# Side-chain swaps in a nanobody against an RCK C-terminal domain-containing protein

The target was an RCK C-terminal domain-containing protein from Verrucomicrobiota, and the sequence used may represent just one of its domains. The binding site spanned a helix near the N-terminus, neighbouring strands and the loops beside them. All structures and binding effects here were computed, and only experiments could confirm them.

Target sequence: MNSRLISQRINSDPSPFVIRLSDGTRVRVAHPDFVAVSPGQVLVMGRNESVTKIDTLHIVAIEEPRRRKAKA

Starting nanobody: DVQLVESGGGLVHPGGSLRLSCAASGRTSSIRVMGWFRQAPGKDREFVAAISWSVGFTYYADSVQGRFTISRDNDKNSVYLQMNSLKPEDTAVYYCAASSAGGLSFLPEFYAYWGRGTQVTVSS

Residues are numbered sequentially along each chain, without an antibody numbering scheme. The nanobody's CDR2 loop lay against target Asp33 and a hydrophobic patch including Phe34, Ala36, Leu43 and Met45. Its CDR3 loop ran along the strand from target Val35 to Val37 and reached the helix between Arg4 and Asn11. Each trial swapped nanobody residues in the working design, the best one found up to that point, and was judged against it.

## Ser99→Arg

Ser99→Arg in CDR3 was predicted to stabilize the complex. The short serine had only grazed target Asn11, whereas arginine formed a hydrogen bond with it. The longer side chain probably brought a donor within reach of the asparagine's amide. Arg99 entered the working design.

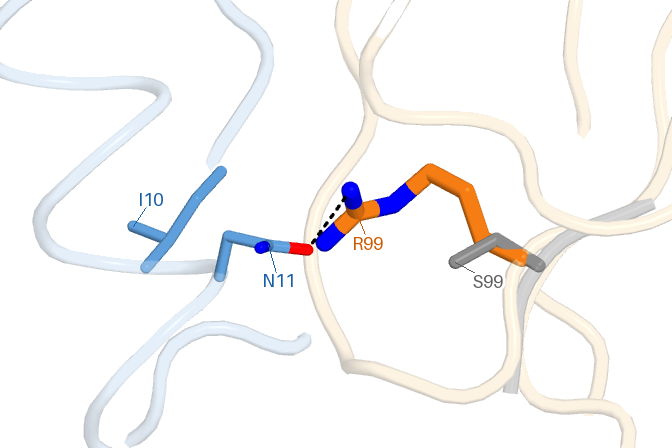
Ser99→Arg beside target Ile10 and Asn11, with the old side chain in gray, the new one in orange and target residues in blue. Each close-up shows one of several predicted models, with close polar atoms joined by dashes; a bond that most other predictions lack is treated as absent in the text.

## Phe106→Trp

Phe106→Trp in CDR3 left predicted binding about the same. Both residues made a backbone hydrogen bond with target Val37 and rested against Val37, Ser38 and Pro39. The larger ring found no new partner, and Phe106 stayed.

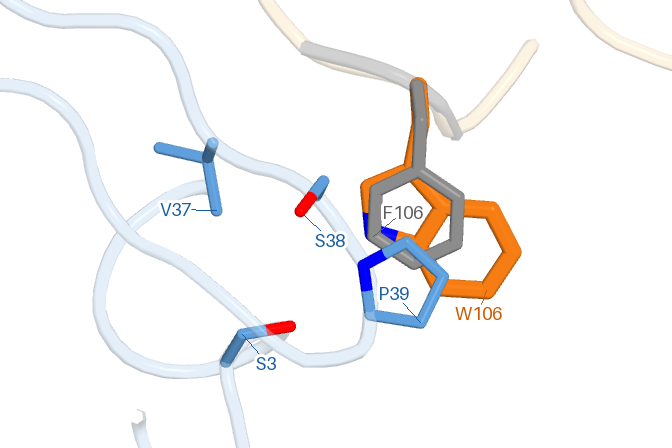
Phe106→Trp with target Ser3, Val37, Ser38 and Pro39.

## Gly102→Ser/Leu104→His

Gly102→Ser/Leu104→His in CDR3 gave a far poorer predicted binder and was discarded. Gly102 had lightly brushed target Ile10, Pro32 and Asp33, while Leu104 had lain against Ala36 and formed backbone hydrogen bonds with Val35 and Val37. The variant could not be placed reliably on the target. Either lost glycine flexibility or a polar ring at a hydrophobic contact might have been responsible.

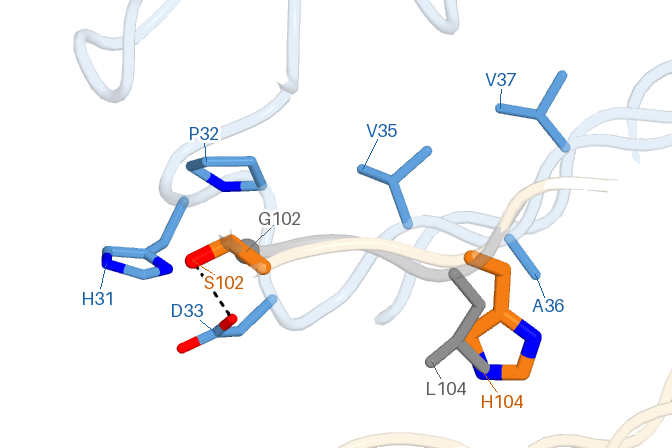
Gly102→Ser/Leu104→His near target Pro32, Asp33, Val35, Ala36 and Val37.

## Phe57→Gln

Phe57→Gln in CDR2 was predicted to destabilize the complex severely. Phenylalanine had covered target Phe34, Val35, Ala36, Leu43 and Met45, and with glutamine no dependable binding arrangement emerged. A polar amide was probably a poor cover for this greasy patch. Phe57 was retained.

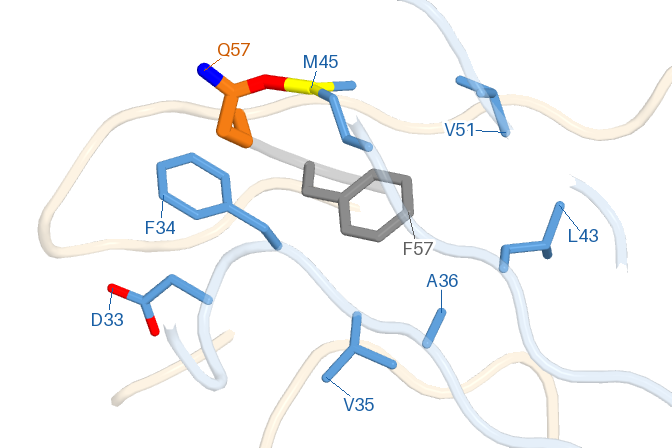
Phe57→Gln among target Phe34, Val35, Ala36, Leu43 and Met45.

## Tyr59→His/Ser100→Thr

Tyr59→His/Ser100→Thr was predicted to boost binding, and both swaps were carried forward. In CDR2, histidine kept tyrosine's packing against target Ala36, Ser38 and Leu43 but lost its hydrogen bond to Ser38. In CDR3, neither residue at position 100 touched the target consistently. These contacts did not explain the gain, and neither swap could be credited alone.

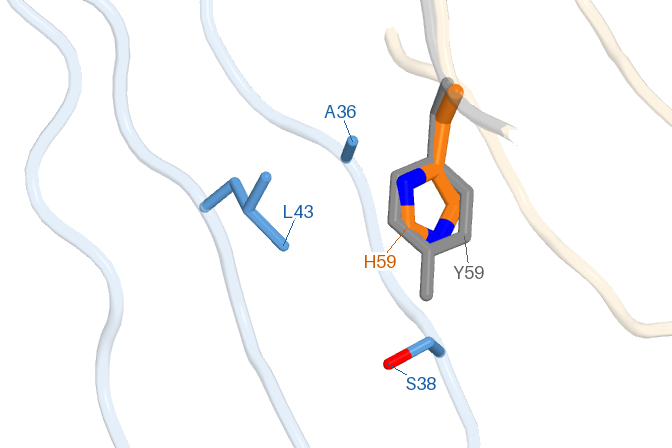
Tyr59→His beside target Ala36, Ser38 and Leu43.

## Ser54→Arg/Phe57→Tyr

Ser54→Arg/Phe57→Tyr in CDR2 made a poorer predicted binder and was not kept. Ser54 had hydrogen-bonded to target Asp33, which arginine hardly reached despite its complementary charge. Tyrosine retained only Met45 from phenylalanine's hydrophobic patch, and nanobody Val55 lost its own contact with Met45. Thinner packing was a plausible cause, though the swaps' effects could not be separated.

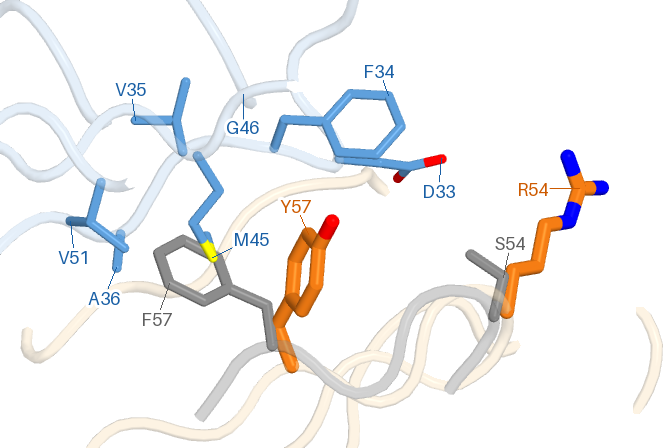
Ser54→Arg/Phe57→Tyr near target Asp33, Phe34, Val35, Ala36 and Met45.

## Leu104→Phe/Phe110→Trp

Leu104→Phe/Phe110→Trp in CDR3 was predicted to diminish binding sharply. Leu104 had sat along the target strand, and Phe110 against helix residues Ser7, Gln8 and Asn11. With both enlarged, the nanobody's position became uncertain. Crowding at either place could have been the reason, and the pair was dropped.

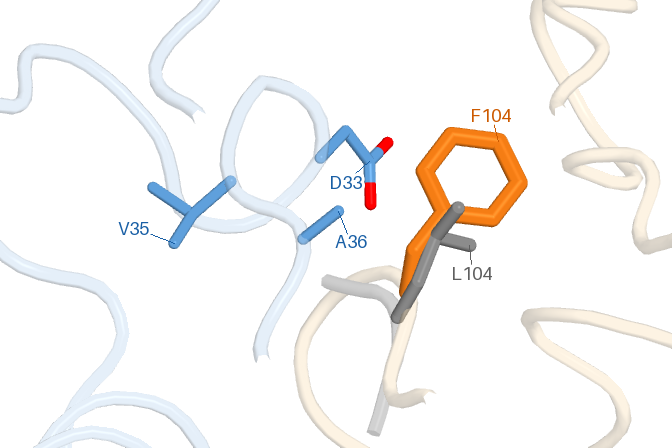
Leu104→Phe with target Asp33, Val35 and Ala36.

## Ser52→Trp

Ser52→Trp in CDR2 produced a much poorer predicted binder. Serine had made only glancing contact with target Asp33, yet tryptophan left no trustworthy model of the complex. A lightly touching residue need not have empty space around it, and the indole probably did not fit. Ser52 remained.

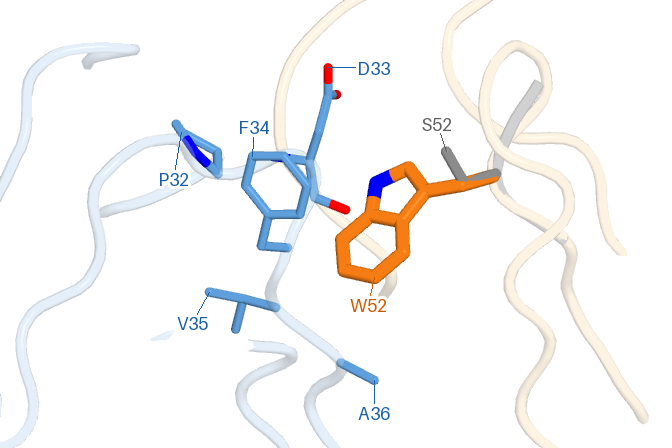
Ser52→Trp, with the variant laid onto the earlier design's pose, near target Pro32 through Ala36.

## Ser105→Thr

Ser105→Thr in CDR3 was predicted to stabilize the complex and joined the working design. Both residues hydrogen-bonded to target Ser7, so no new contact accounted for the improvement. Threonine's branched side chain may have steadied the loop while preserving the hydroxyl.

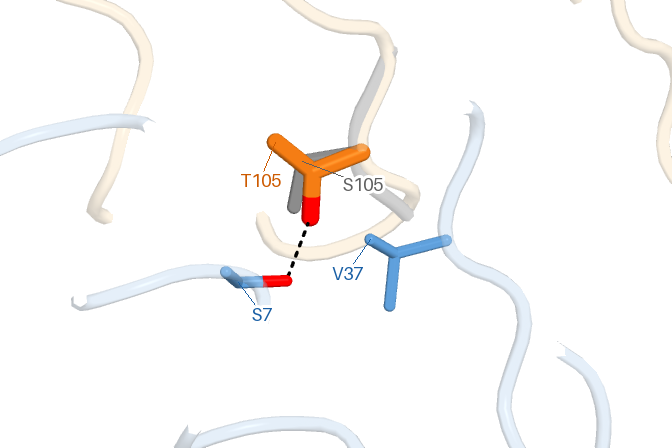
Ser105→Thr beside target Ser7 and Val37.

## Arg99→Ser

Arg99→Ser, a return to the starting residue, was predicted to diminish binding. The hydrogen bond to target Asn11 disappeared, and serine made no lasting contact in its place. This mirrored the first trial and supported the inference that arginine's reach mattered. Arg99 stayed.

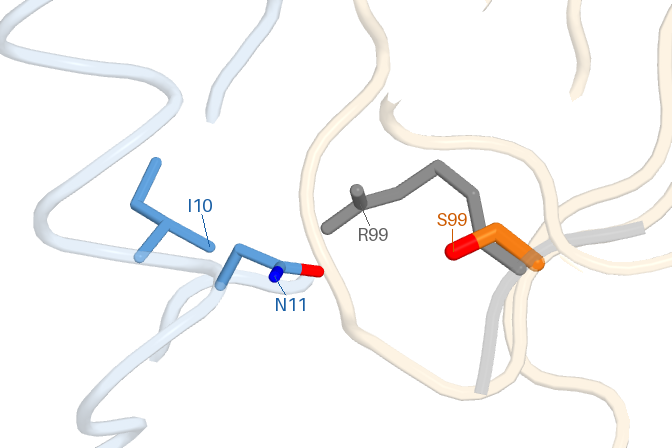
Arg99→Ser with target Ile10 and Asn11.

## His59→Tyr

His59→Tyr made little difference to predicted binding, so histidine was kept. In this working design, histidine had packed only against target Ala36. Tyrosine added packing with Ser38 and Leu43 and restored the Ser38 hydrogen bond, while nanobody Phe110 picked up target Arg4. More contacts thus brought no clear benefit. The result hinted that Thr100 contributed to the earlier paired gain, although that swap was never tested alone.

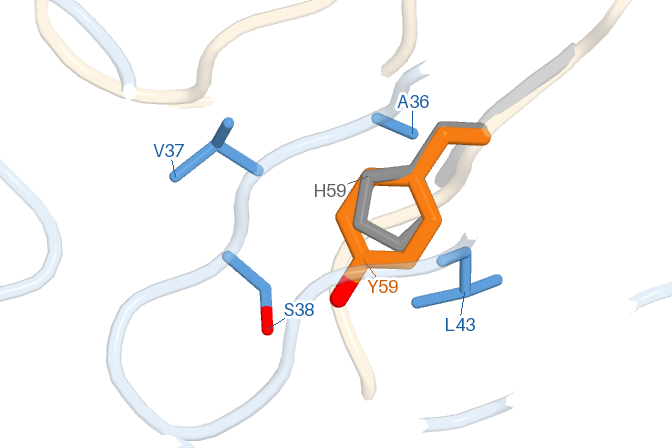
His59→Tyr with target Ala36, Val37, Ser38 and Leu43.

## Ser54→Asn

Ser54→Asn gave an essentially equal predicted binder and was not adopted. Serine's hydrogen bond to target Asp33 gave way to a faint contact, while nanobody Glu109 gained packing against target Arg4. The bond may have been dispensable, or its loss may have been offset.

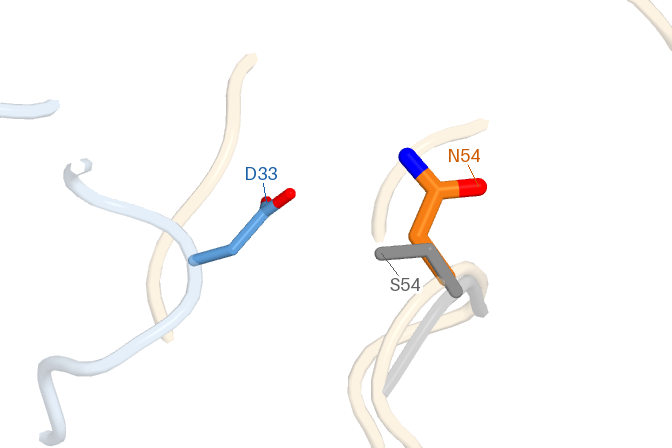
Ser54→Asn beside target Asp33.

## Phe106→Tyr

Phe106→Tyr left the predicted stability of the complex roughly unchanged. Tyrosine preserved the backbone bond to target Val37 and the packing from Val37 to Pro39, and added a hydrogen bond to Ser3. Such bonds can gain little when water already satisfies both partners, which may have applied here. Phe106 was retained.

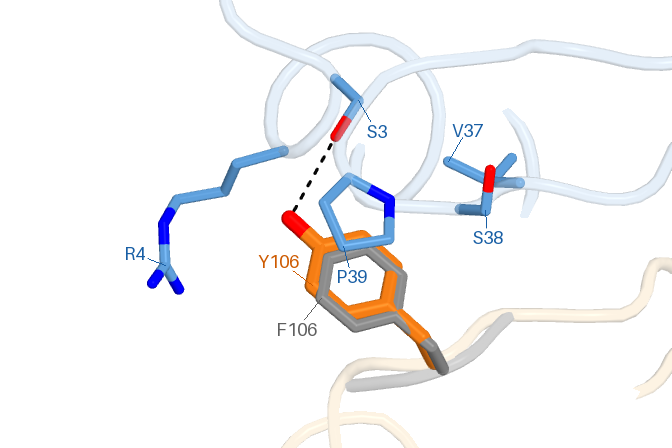
Phe106→Tyr with target Ser3, Arg4, Val37, Ser38 and Pro39.

## Leu104→Ile

Leu104→Ile yielded a better predicted binder and became part of the working design. Like leucine, isoleucine lay against target Ala36 and made backbone hydrogen bonds with Val35 and Val37. Elsewhere, nanobody Ser52 gained a hydrogen bond to the backbone of target Asp33, and Phe57 gained packing with target Leu43. Beta-branched residues favor extended backbones, so isoleucine may have suited the strand pairing and helped CDR2 settle alongside it.

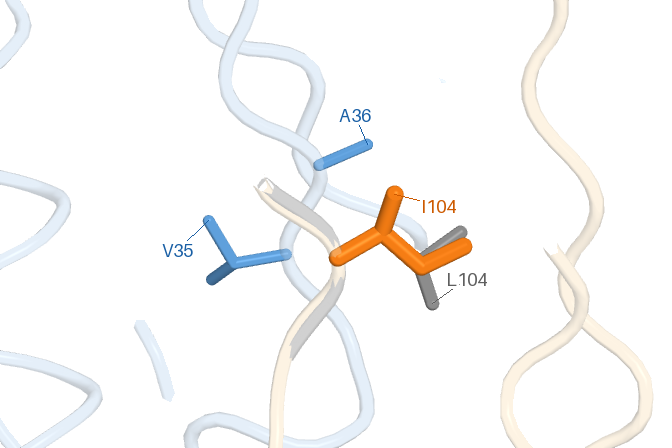
Leu104→Ile beside target Val35 and Ala36.

## Arg32→Lys/Phe110→Tyr

Arg32→Lys/Phe110→Tyr was predicted to destabilize the complex and was set aside. In CDR1, Arg32 had formed a salt bridge with target Asp33, but lysine made no steady contact despite carrying the same charge. Tyrosine kept phenylalanine's contacts with target Ser7 and Asn11 but lost Gln8. Nanobody Ser52 also lost its bond to the Asp33 backbone. Any of these losses could have contributed.

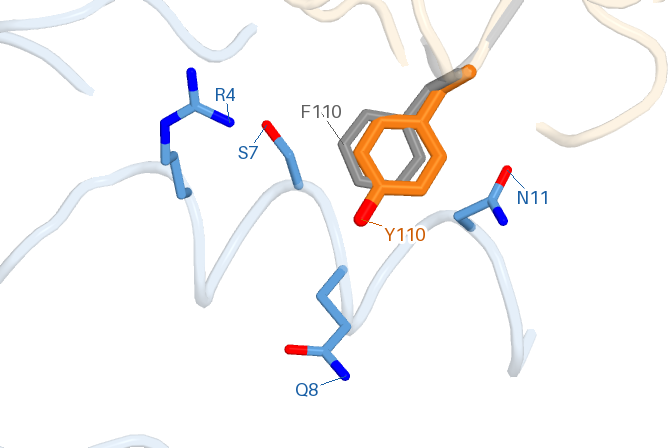
Phe110→Tyr with target Arg4, Ser7, Gln8 and Asn11.

## Gly103→Leu

Gly103→Leu in CDR3 was predicted to diminish binding. Leucine kept glycine's backbone hydrogen bond with target Pro32 and added packing against Ser7, Ile10, Val35 and Val37. Nanobody His59 gained contact with target Ser38, while Ala101 lost target Asn11. The extra packing did not explain the decline, but the loop may have needed glycine's small size or backbone freedom. Gly103 stayed.

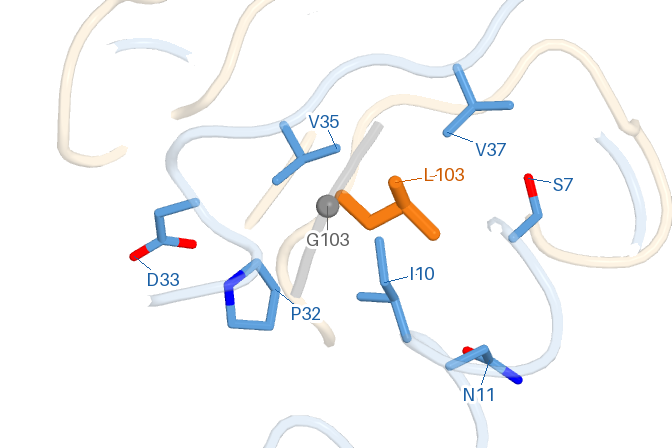
Gly103→Leu among target Ser7, Ile10, Pro32, Val35 and Val37.

## Phe57→Leu

Phe57→Leu was about neutral for predicted binding and was not taken up. Leucine still touched target Phe34, Val35 and Met45, though it gave up Ala36 and Leu43. Set against the glutamine result, this suggested that hydrophobic character mattered more here than an aromatic ring.

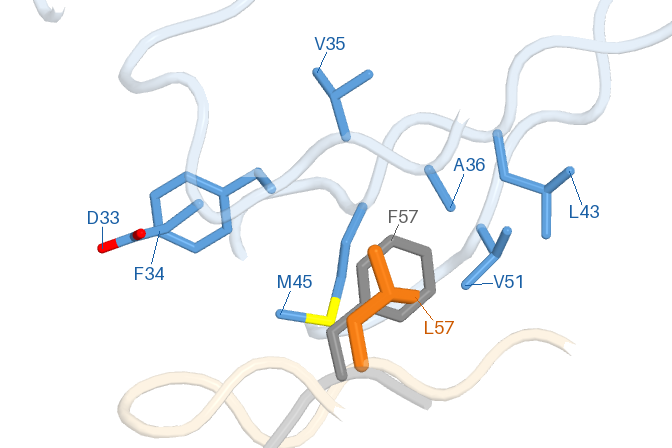
Phe57→Leu among target Phe34, Val35, Ala36, Leu43 and Met45.

## The resulting design

The best design carried Tyr59→His/Ser99→Arg/Ser100→Thr/Leu104→Ile/Ser105→Thr. It was a far better predicted binder than the starting nanobody, and its interface was modelled with confidence.

Final nanobody: DVQLVESGGGLVHPGGSLRLSCAASGRTSSIRVMGWFRQAPGKDREFVAAISWSVGFTHYADSVQGRFTISRDNDKNSVYLQMNSLKPEDTAVYYCAARTAGGITFLPEFYAYWGRGTQVTVSS

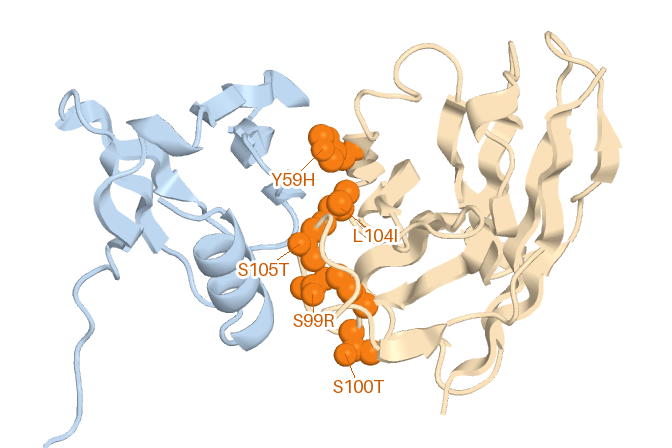
The whole final complex, with the target in pale blue, the nanobody in pale orange and the side chains that differ from the start as orange spheres.

## What this target wants from a binder

Along the target's strand and adjoining loop, the predictions favored backbone pairing with Pro32, Val35 and Val37, supplied by nanobody positions 103, 104 and 106. Glycine suited 103, isoleucine suited 104, and all the aromatics tried served similarly at 106. The target's hydrophobic patch around Phe34 and Met45 called for phenylalanine or leucine at nanobody position 57, with histidine or tyrosine beside it at 59.

On the helix, the predictions favored Arg99 reaching target Asn11 and Thr105 bonding to target Ser7. The best design also kept Phe110 against that helix, and Leu107 and Glu109 against target Arg4, although the latter two were never varied. It met target Asp33 with Arg32, Ser52 and Ser54, of which Ser54 could give way to asparagine.

The predictions argued against glutamine at nanobody position 57 and bulky side chains at 52 or 103. Histidine or phenylalanine at 104 also deserved caution, though each was tried only in a pair. Added contacts alone were an unreliable guide, and small swaps that preserved the existing interactions sometimes did more for predicted binding.